Replacements in a minibinder against endoribonuclease YbeY

The target is endoribonuclease YbeY from Candidatus Falkowbacteria, or possibly one domain of it.

Target sequence: MIEINNKTRSSINLSLVRRLTTKFLIKYRLHHQDISLVFVGDTVMRRLNKKWRNKDRVTDVLSFRDHDSAIRQPHYLGEIIIDYQQLKRQAKTGQGNLSRELIYILVHGLLHLVGYDDKTERQAKRMHSLGTKFINQLKI

Starting binder sequence: MSDKTDEEVDKEYEEIKELAKELSLSFSPRFLAKLAKKAKNPKLKKKLEELFEKYYRKYEEKKKKNQ

Modelled complex:
């Protein structure tokens, strides 16, 4: 099940988000997993990043994988939290439009959920390559 | 041992409580459980464990209805 929550005042193309996420999960054979996506603003993202990662700043996306420490929930992949205000700023400076930026950030978050990381340059290049390849194969 | 005053604990608890409202019902119990495990202050830990139980019950009720 894909749960999508828009906690912002912005109009977000949730149909695109659902279709993209569905295609990603099918490709990775995870369409039977539960996933949550939440769109927030700068204030909520900053507080989340501080409490979760000890970084008192905004970021464009946070991915929370299921860590089996306190809850036995089979079939839960995790939650992706996107700062839509930051996404708008990135779209303006990156020569991309907002829809393109949303697609790239969502795929990045999904790759984190399935276990990819970008802590090293080699990891970042691989993760970027996988994301670009997936996006280029889309017909949405 | 805790270094925090009761006022500081109450403020931190309210911040976490507000954040849990911004997260999904599927994830909020996981968020709270991790923070409760991490908490060093016994009062904060107990408060977070109580809030976790509340959200976990809501999550279980939602999951049961969706079956």
């Amino acid at each position: 099940m894909i749960e999508i929550n828009n906690k912002t005042r912005s109009s977000i193309n949730l149909s695109l988000v659902r279709r993209l996420t569905t295609k990603f999960l099918i490709k990775y054979r995870l369409h039977h997993q539960d996933i949550s996506l939440v769109f927030v603003g700068d204030t909520v993202m900053r507080r989340l990043n501080k409490k979760w990662r000890n970084k008192d700043r905004v970021t464009d996306v946070l991915s929370f994988r299921d860590h089996d420490s306190a809850i036995r929930q089979p079939h839960y992949l995790g939650e992706i939290i996107i700062d839509y205000q930051q996404l708008k700023r990135q779209a303006k400076t990156g020569q991309g439009n907002l829809s393109r930026e949303l697609i790239y950030i969502l795929v990045h978050g999904l790759l984190h959920l399935v276990g990819y990381d970008d802590k090293t340059e080699r990891q970042a290049k691989r993760m970027h390559s996988l994301g670009t390849k997936f996006i280029n194969q889309l017909k949405i | 041992m805790s270094d925090k005053t009761d006022e500081e604990v109450d403020k931190e608890y309210e911040e976490i409580k507000e954040l849990a409202k911004e997260l999904s019902l599927s994830f909020s119990p996981r968020f709270l459980a991790k923070l409760a495990k991490k908490a060093k202050n016994p009062k904060l830990k107990k408060k977070l464990e109580e809030l976790f139980e509340k959200y976990y019950r809501k999550y279980e009720e939602k999951k049961k209805k969706n079956q």

All structures and effects on binding described here are computed rather than measured, and may be mistaken.

1. With the starting binder as the parent sequence, what does Leu19Pro do in its first helix? Prediction: The mutant underperforms by a wide margin in silico. Leu19 rests against the target's Arg47, Leu48 and Lys51, whereas the proline version cannot be placed reliably on the target. Proline lacks the backbone NH needed for helical hydrogen bonding, so it probably distorts this helix.

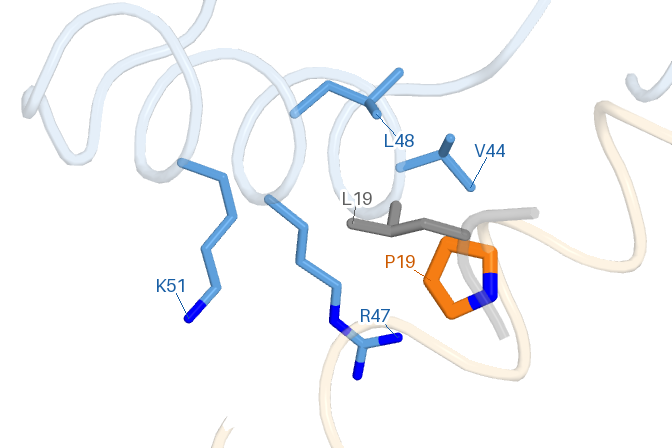
Leu19Pro, with the old side chain in gray, the new one in orange, and target residues Val44, Arg47, Leu48 and Lys51 in blue. Only one of the repeated predictions is pictured each time, with dashes for its possible hydrogen bonds; the discussion ignores those that don't recur across predictions.

2. How does the binder respond to Leu23Lys, at the end of helix 1? Prediction: Predicted binding is greatly reduced. Leu23 makes a nonpolar contact with target Leu48, and with lysine no dependable complex emerges. The likely cost is that of pushing a charge, which prefers water, against a hydrophobic surface.

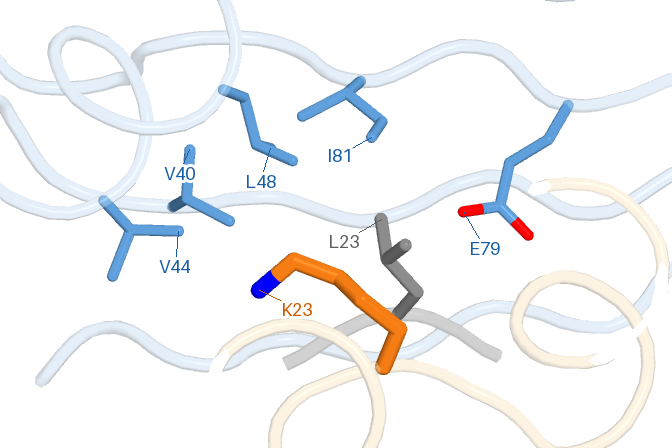
Leu23Lys with target residues Val40, Val44, Leu48, Glu79 and Ile81.

3. Does Asn66Glu, near the binder's C terminus in helix 3, make a difference? Prediction: The mutant is about level with the parent sequence by the score and is not kept. Asparagine and glutamate both just graze target Met1, so the added charge seems to have little to act on.

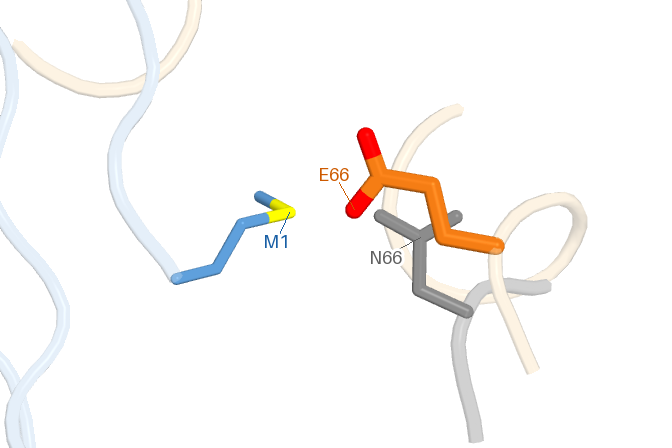
Asn66Glu with target residue Met1.

4. What follows from placing a negative charge in helix 1 with Leu23Glu? Prediction: This mutant comes out far behind. Leucine's contact with target Leu48 gives way to an uncertain binding arrangement. Since both charges fare badly, the trouble appears to be the loss of nonpolar character, whatever the sign.

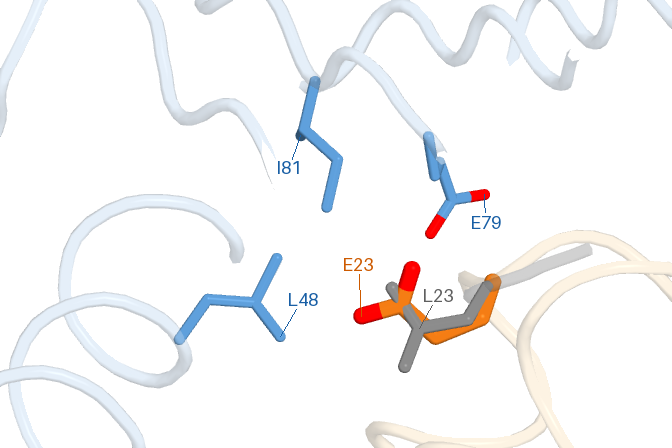
Leu23Glu with target residues Leu48, Glu79 and Ile81.

5. How does the neutral replacement Leu23Asn compare with the parent sequence? Prediction: It is inferior by the score, though less drastically than the charged versions. Again the model finds no convincing placement for the binder. Asparagine is close to leucine in size, but its polar amide is presumably a poor partner for target Leu48.

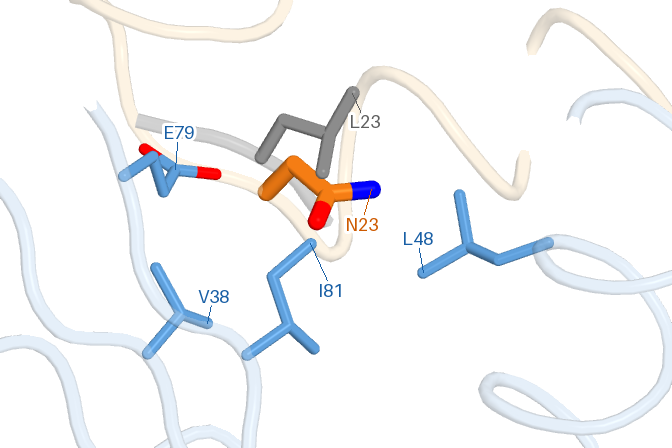
Leu23Asn with target residues Val38, Leu48, Glu79 and Ile81.

6. What is the effect of Tyr59Lys in helix 3? Prediction: The mutant underperforms in silico. Tyr59 lies against target Gln73 and hydrogen-bonds to it, while lysine only brushes target Glu3. The binder shifts, its Ser24 losing a hydrogen bond to target Ser36 and its Phe31 losing contact with target Trp52. The tyrosine may help hold the parent's orientation.

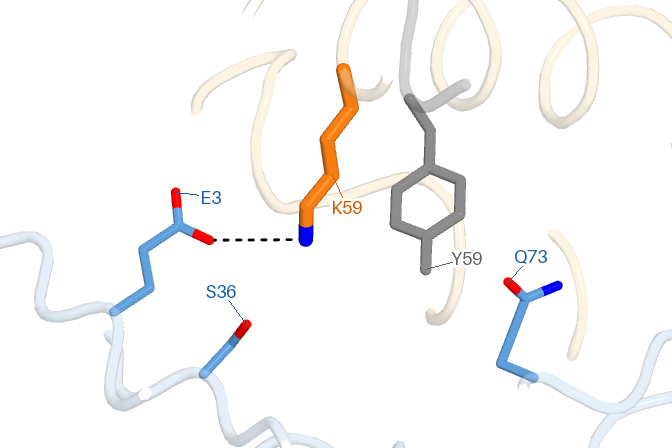
Tyr59Lys with target residues Glu3, Ser36 and Gln73.

7. What happens when Phe31Arg exchanges a ring for a charge in helix 2? Prediction: Predicted binding is reduced. Phe31 sits against the target's Leu48 and Trp52, and with arginine the binder's position becomes uncertain. That hydrophobic patch probably suits a phenyl ring better than a strongly hydrated guanidinium group.

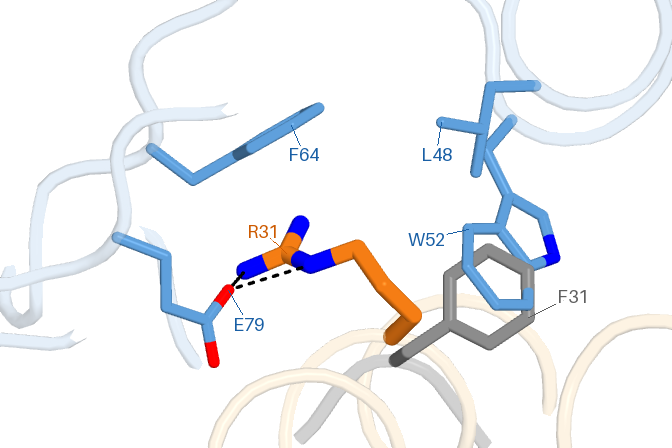
Phe31Arg with target residues Leu48, Trp52, Phe64 and Glu79.

8. How does Tyr56Lys, in helix 3, fare? Prediction: It outperforms the parent sequence in silico and takes its place. Tyr56 leans on target Ile71, while lysine only skims Ala70 and Ile71. Nearby, binder Phe52 gains contact with target Ala70. Removing the bulky ring may let helix 3 settle differently, although the contacts do not fully explain the gain.

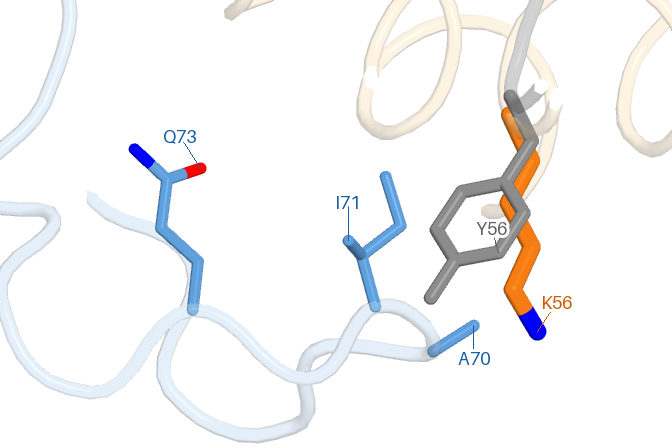
Tyr56Lys with target residues Ala70, Ile71 and Gln73.

9. With Lys56 now in the binder, what does Lys21Ser do in helix 1? Prediction: Predicted binding is essentially unchanged, and Lys21 stays. Either side chain has only marginal contact with target Lys7. A salt bridge appears between binder Glu18 and target Arg47, but brings no evident advantage.

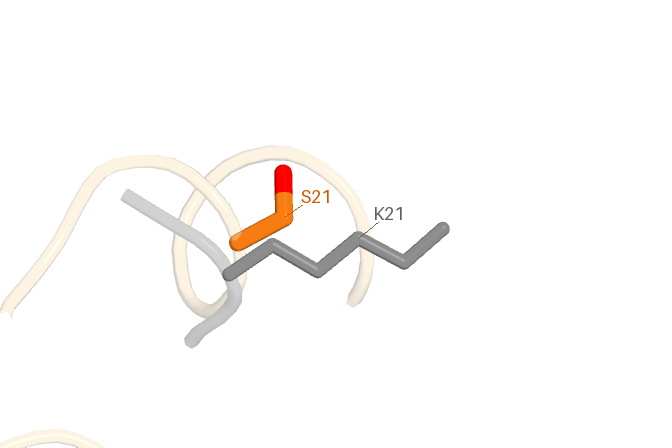
Lys21Ser, with no target residue near enough to be drawn.

10. What does a larger hydrophobic side chain, Leu23Phe, do at the end of helix 1? Prediction: The mutant comes out behind. Phenylalanine keeps the contact with target Leu48 and also reaches Ile81, while binder Arg30 picks up target Ser69. These additions do not account for the decline; perhaps the rigid ring fits the site awkwardly.

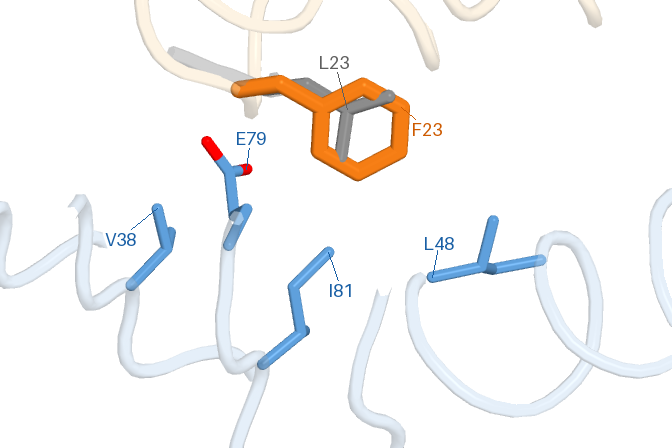
Leu23Phe with target residues Val38, Leu48, Glu79 and Ile81.

11. How does the smaller, more polar side chain of Leu19Thr affect the design? Prediction: The result is roughly a tie in silico, so leucine remains. In this parent, Leu19 touches the target's Val44, Arg47 and Leu48, while threonine retains only Leu48. In possible compensation, binder Leu23 reaches target Ile81, and binder Ser24 gains a hydrogen bond to target Asn5 and a backbone one to Glu79. This tolerance suggests that proline's problem was its effect on the backbone.

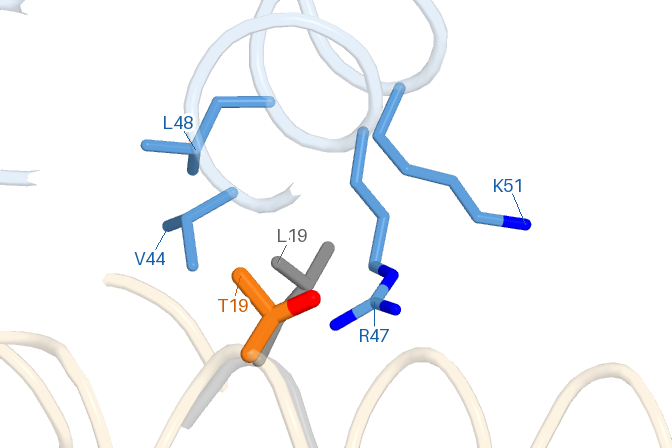
Leu19Thr with target residues Val44, Arg47, Leu48 and Lys51.

12. What comes of Ser24Tyr, in the loop after helix 1? Prediction: By the score, the mutant is inferior. Serine hydrogen-bonds to the target's Ser36 and Glu79, whereas tyrosine finds no lasting partner, probably because its hydroxyl lies too far out. Binder Arg30 gains a salt bridge to target Glu79, but the binder loses Glu12's salt bridge to target Lys51 and Tyr59's hydrogen bond to target Gln73.

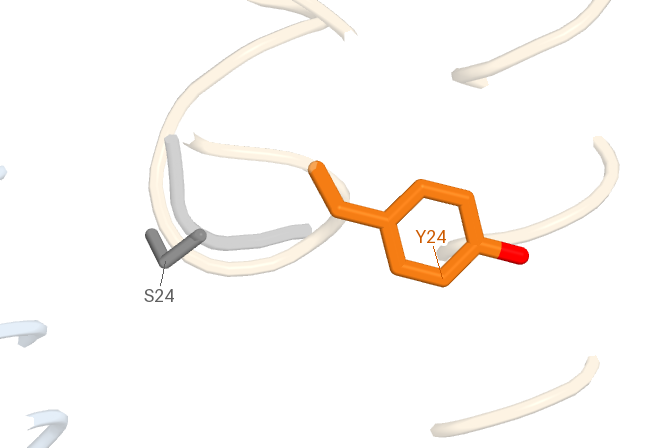
Ser24Tyr, with the old binder laid onto the new pose and no target residue near enough to be drawn.

13. How does Leu23Lys behave in the parent sequence that carries Lys56? Prediction: It falls far behind once more. Leucine still meets target Leu48 in this parent, and lysine again leaves no trustworthy model of the complex. The change in helix 3 apparently does nothing to make a charge acceptable here.

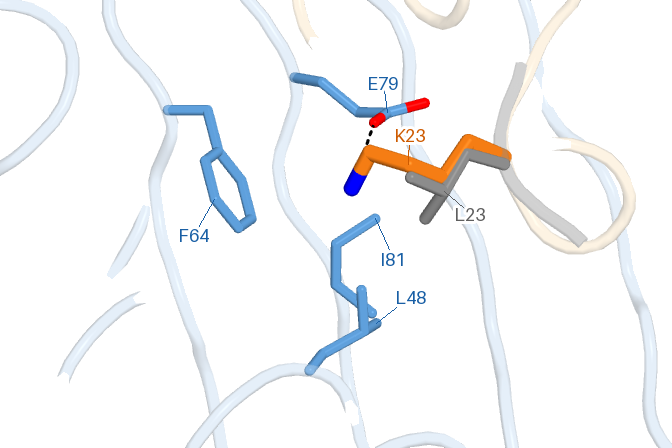
Leu23Lys with target residues Leu48, Phe64, Glu79 and Ile81.

14. Does moving the side chain's branch point, with Leu23Ile, matter? Prediction: Predicted binding is improved, and this mutant becomes the parent sequence. Isoleucine preserves the contact with target Leu48. Binder Lys21 gains a backbone hydrogen bond to target Lys7, and binder Ser24 gains a hydrogen bond to target Asn5 and a backbone one to Glu79, although binder Arg30 loses its bond to target Gln73. The new shape may seat the neighboring loop better while keeping leucine's size and hydrophobicity.

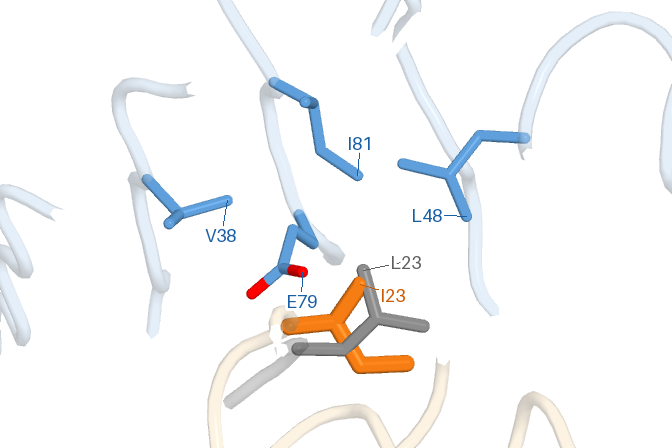
Leu23Ile with target residues Val38, Leu48, Glu79 and Ile81.

15. In the binder carrying Ile23 and Lys56, what does the loop replacement Leu25Gln do? Prediction: It comes out about even and is not carried forward. Leucine scarcely reaches target Glu3, while glutamine forms a backbone hydrogen bond to it. Such a bond may do little more than replace one to water.

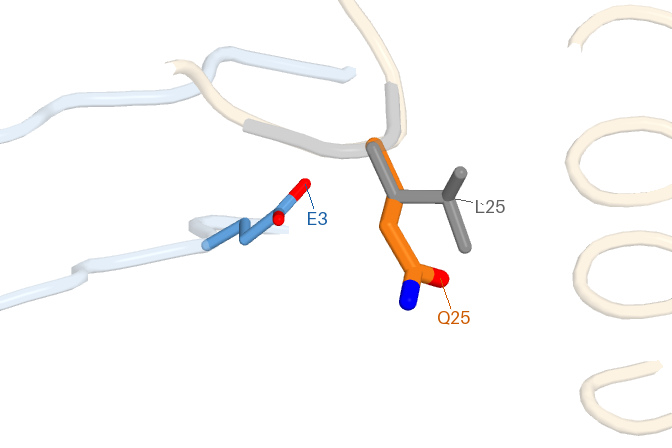
Leu25Gln with target residue Glu3.

16. What is the result of shortening a helix 1 side chain with Ile16Val? Prediction: The mutant performs much like the parent sequence in silico, and Ile16 is retained. Isoleucine lies along target Lys51, which valine hardly touches, suggesting that this contact contributes little.

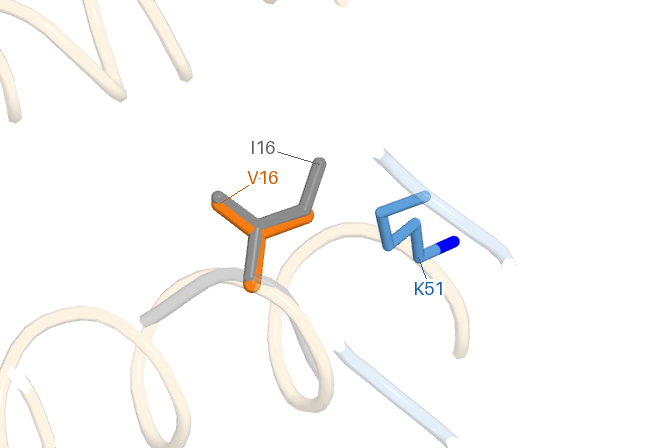
Ile16Val with target residue Lys51.

17. How does Phe27Arg, in the loop between helices 1 and 2, turn out? Prediction: The mutant is superior by the score and is kept. Phe27 rests on the target's Phe64, Tyr76 and Glu79; arginine stays against Tyr76 and forms a salt bridge with target Asp34. The binder also shifts. Its Glu15 settles against target Lys51, and its Ile23 gains contact with target Val38 and a backbone hydrogen bond to Asn5. Lost are the salt bridge from binder Glu12 to target Lys51 and the hydrogen bonds from binder Lys21 and Ser24 to target Lys7 and Asn5, respectively. The gain may reflect both the new charge pair and the repositioning.

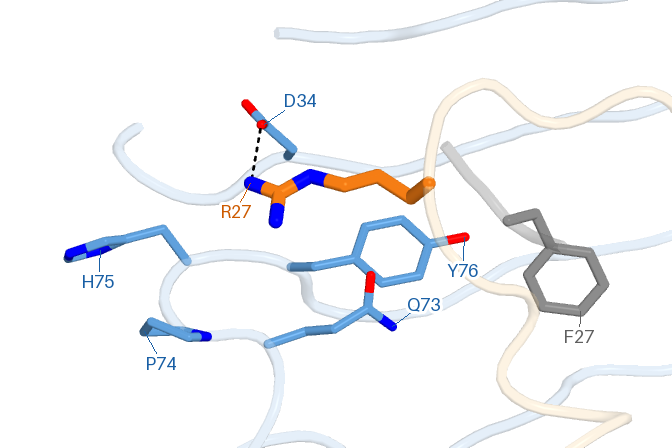
Phe27Arg, with the old binder laid onto the new pose, beside target residues Asp34, Gln73, Pro74, His75 and Tyr76.

The best design combines Leu23Ile, Phe27Arg and Tyr56Lys. It far outperforms the starting binder in silico, and its interface is modelled with confidence.

Final binder sequence: MSDKTDEEVDKEYEEIKELAKEISLSRSPRFLAKLAKKAKNPKLKKKLEELFEKYKRKYEEKKKKNQ

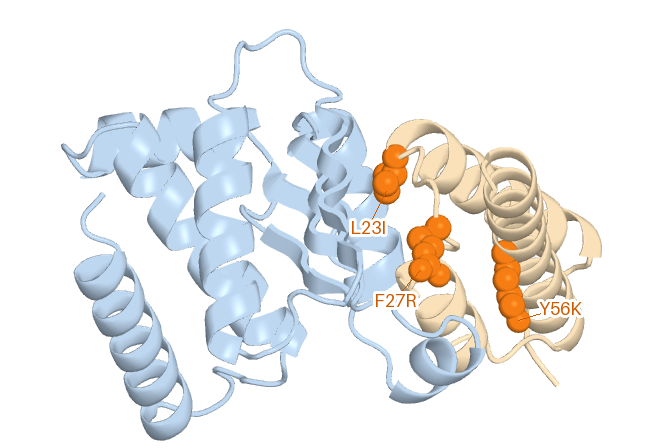
The whole final complex, with the target pale blue, the binder pale orange and the side chains that differ from the start as orange spheres.

Against this target, the predictions favor nonpolar cover for the surface around its Val38, Leu48, Phe64 and Ile81. Binder position 23 does best with a medium-sized aliphatic side chain, isoleucine ahead of leucine. Position 31 prefers phenylalanine to arginine, while position 19 accepts either leucine or threonine.

Around that patch, the predictions favor well-placed polar groups: a small serine at binder position 24, arginine at 27 facing target Asp34, and lysine at 56, which ends up hydrogen-bonded to the backbone of target Arg72. The final model also has binder Arg30 nestled among the target's Phe64, Ser69 and Tyr76, and salt bridges from binder Lys37 to target Asp66 and Asp68 and from binder Glu49 and Glu53 to target Arg72, though no mutant tests these positions.

The choices to avoid in the binder, as computed, are proline at 19, charged, polar or bulky aromatic residues at 23, tyrosine at 24, arginine at 31 and, at least in the starting orientation, lysine at 59. Extra contacts alone do not ensure better predicted binding, and trading a ring for a positive charge helps or hurts according to where it sits.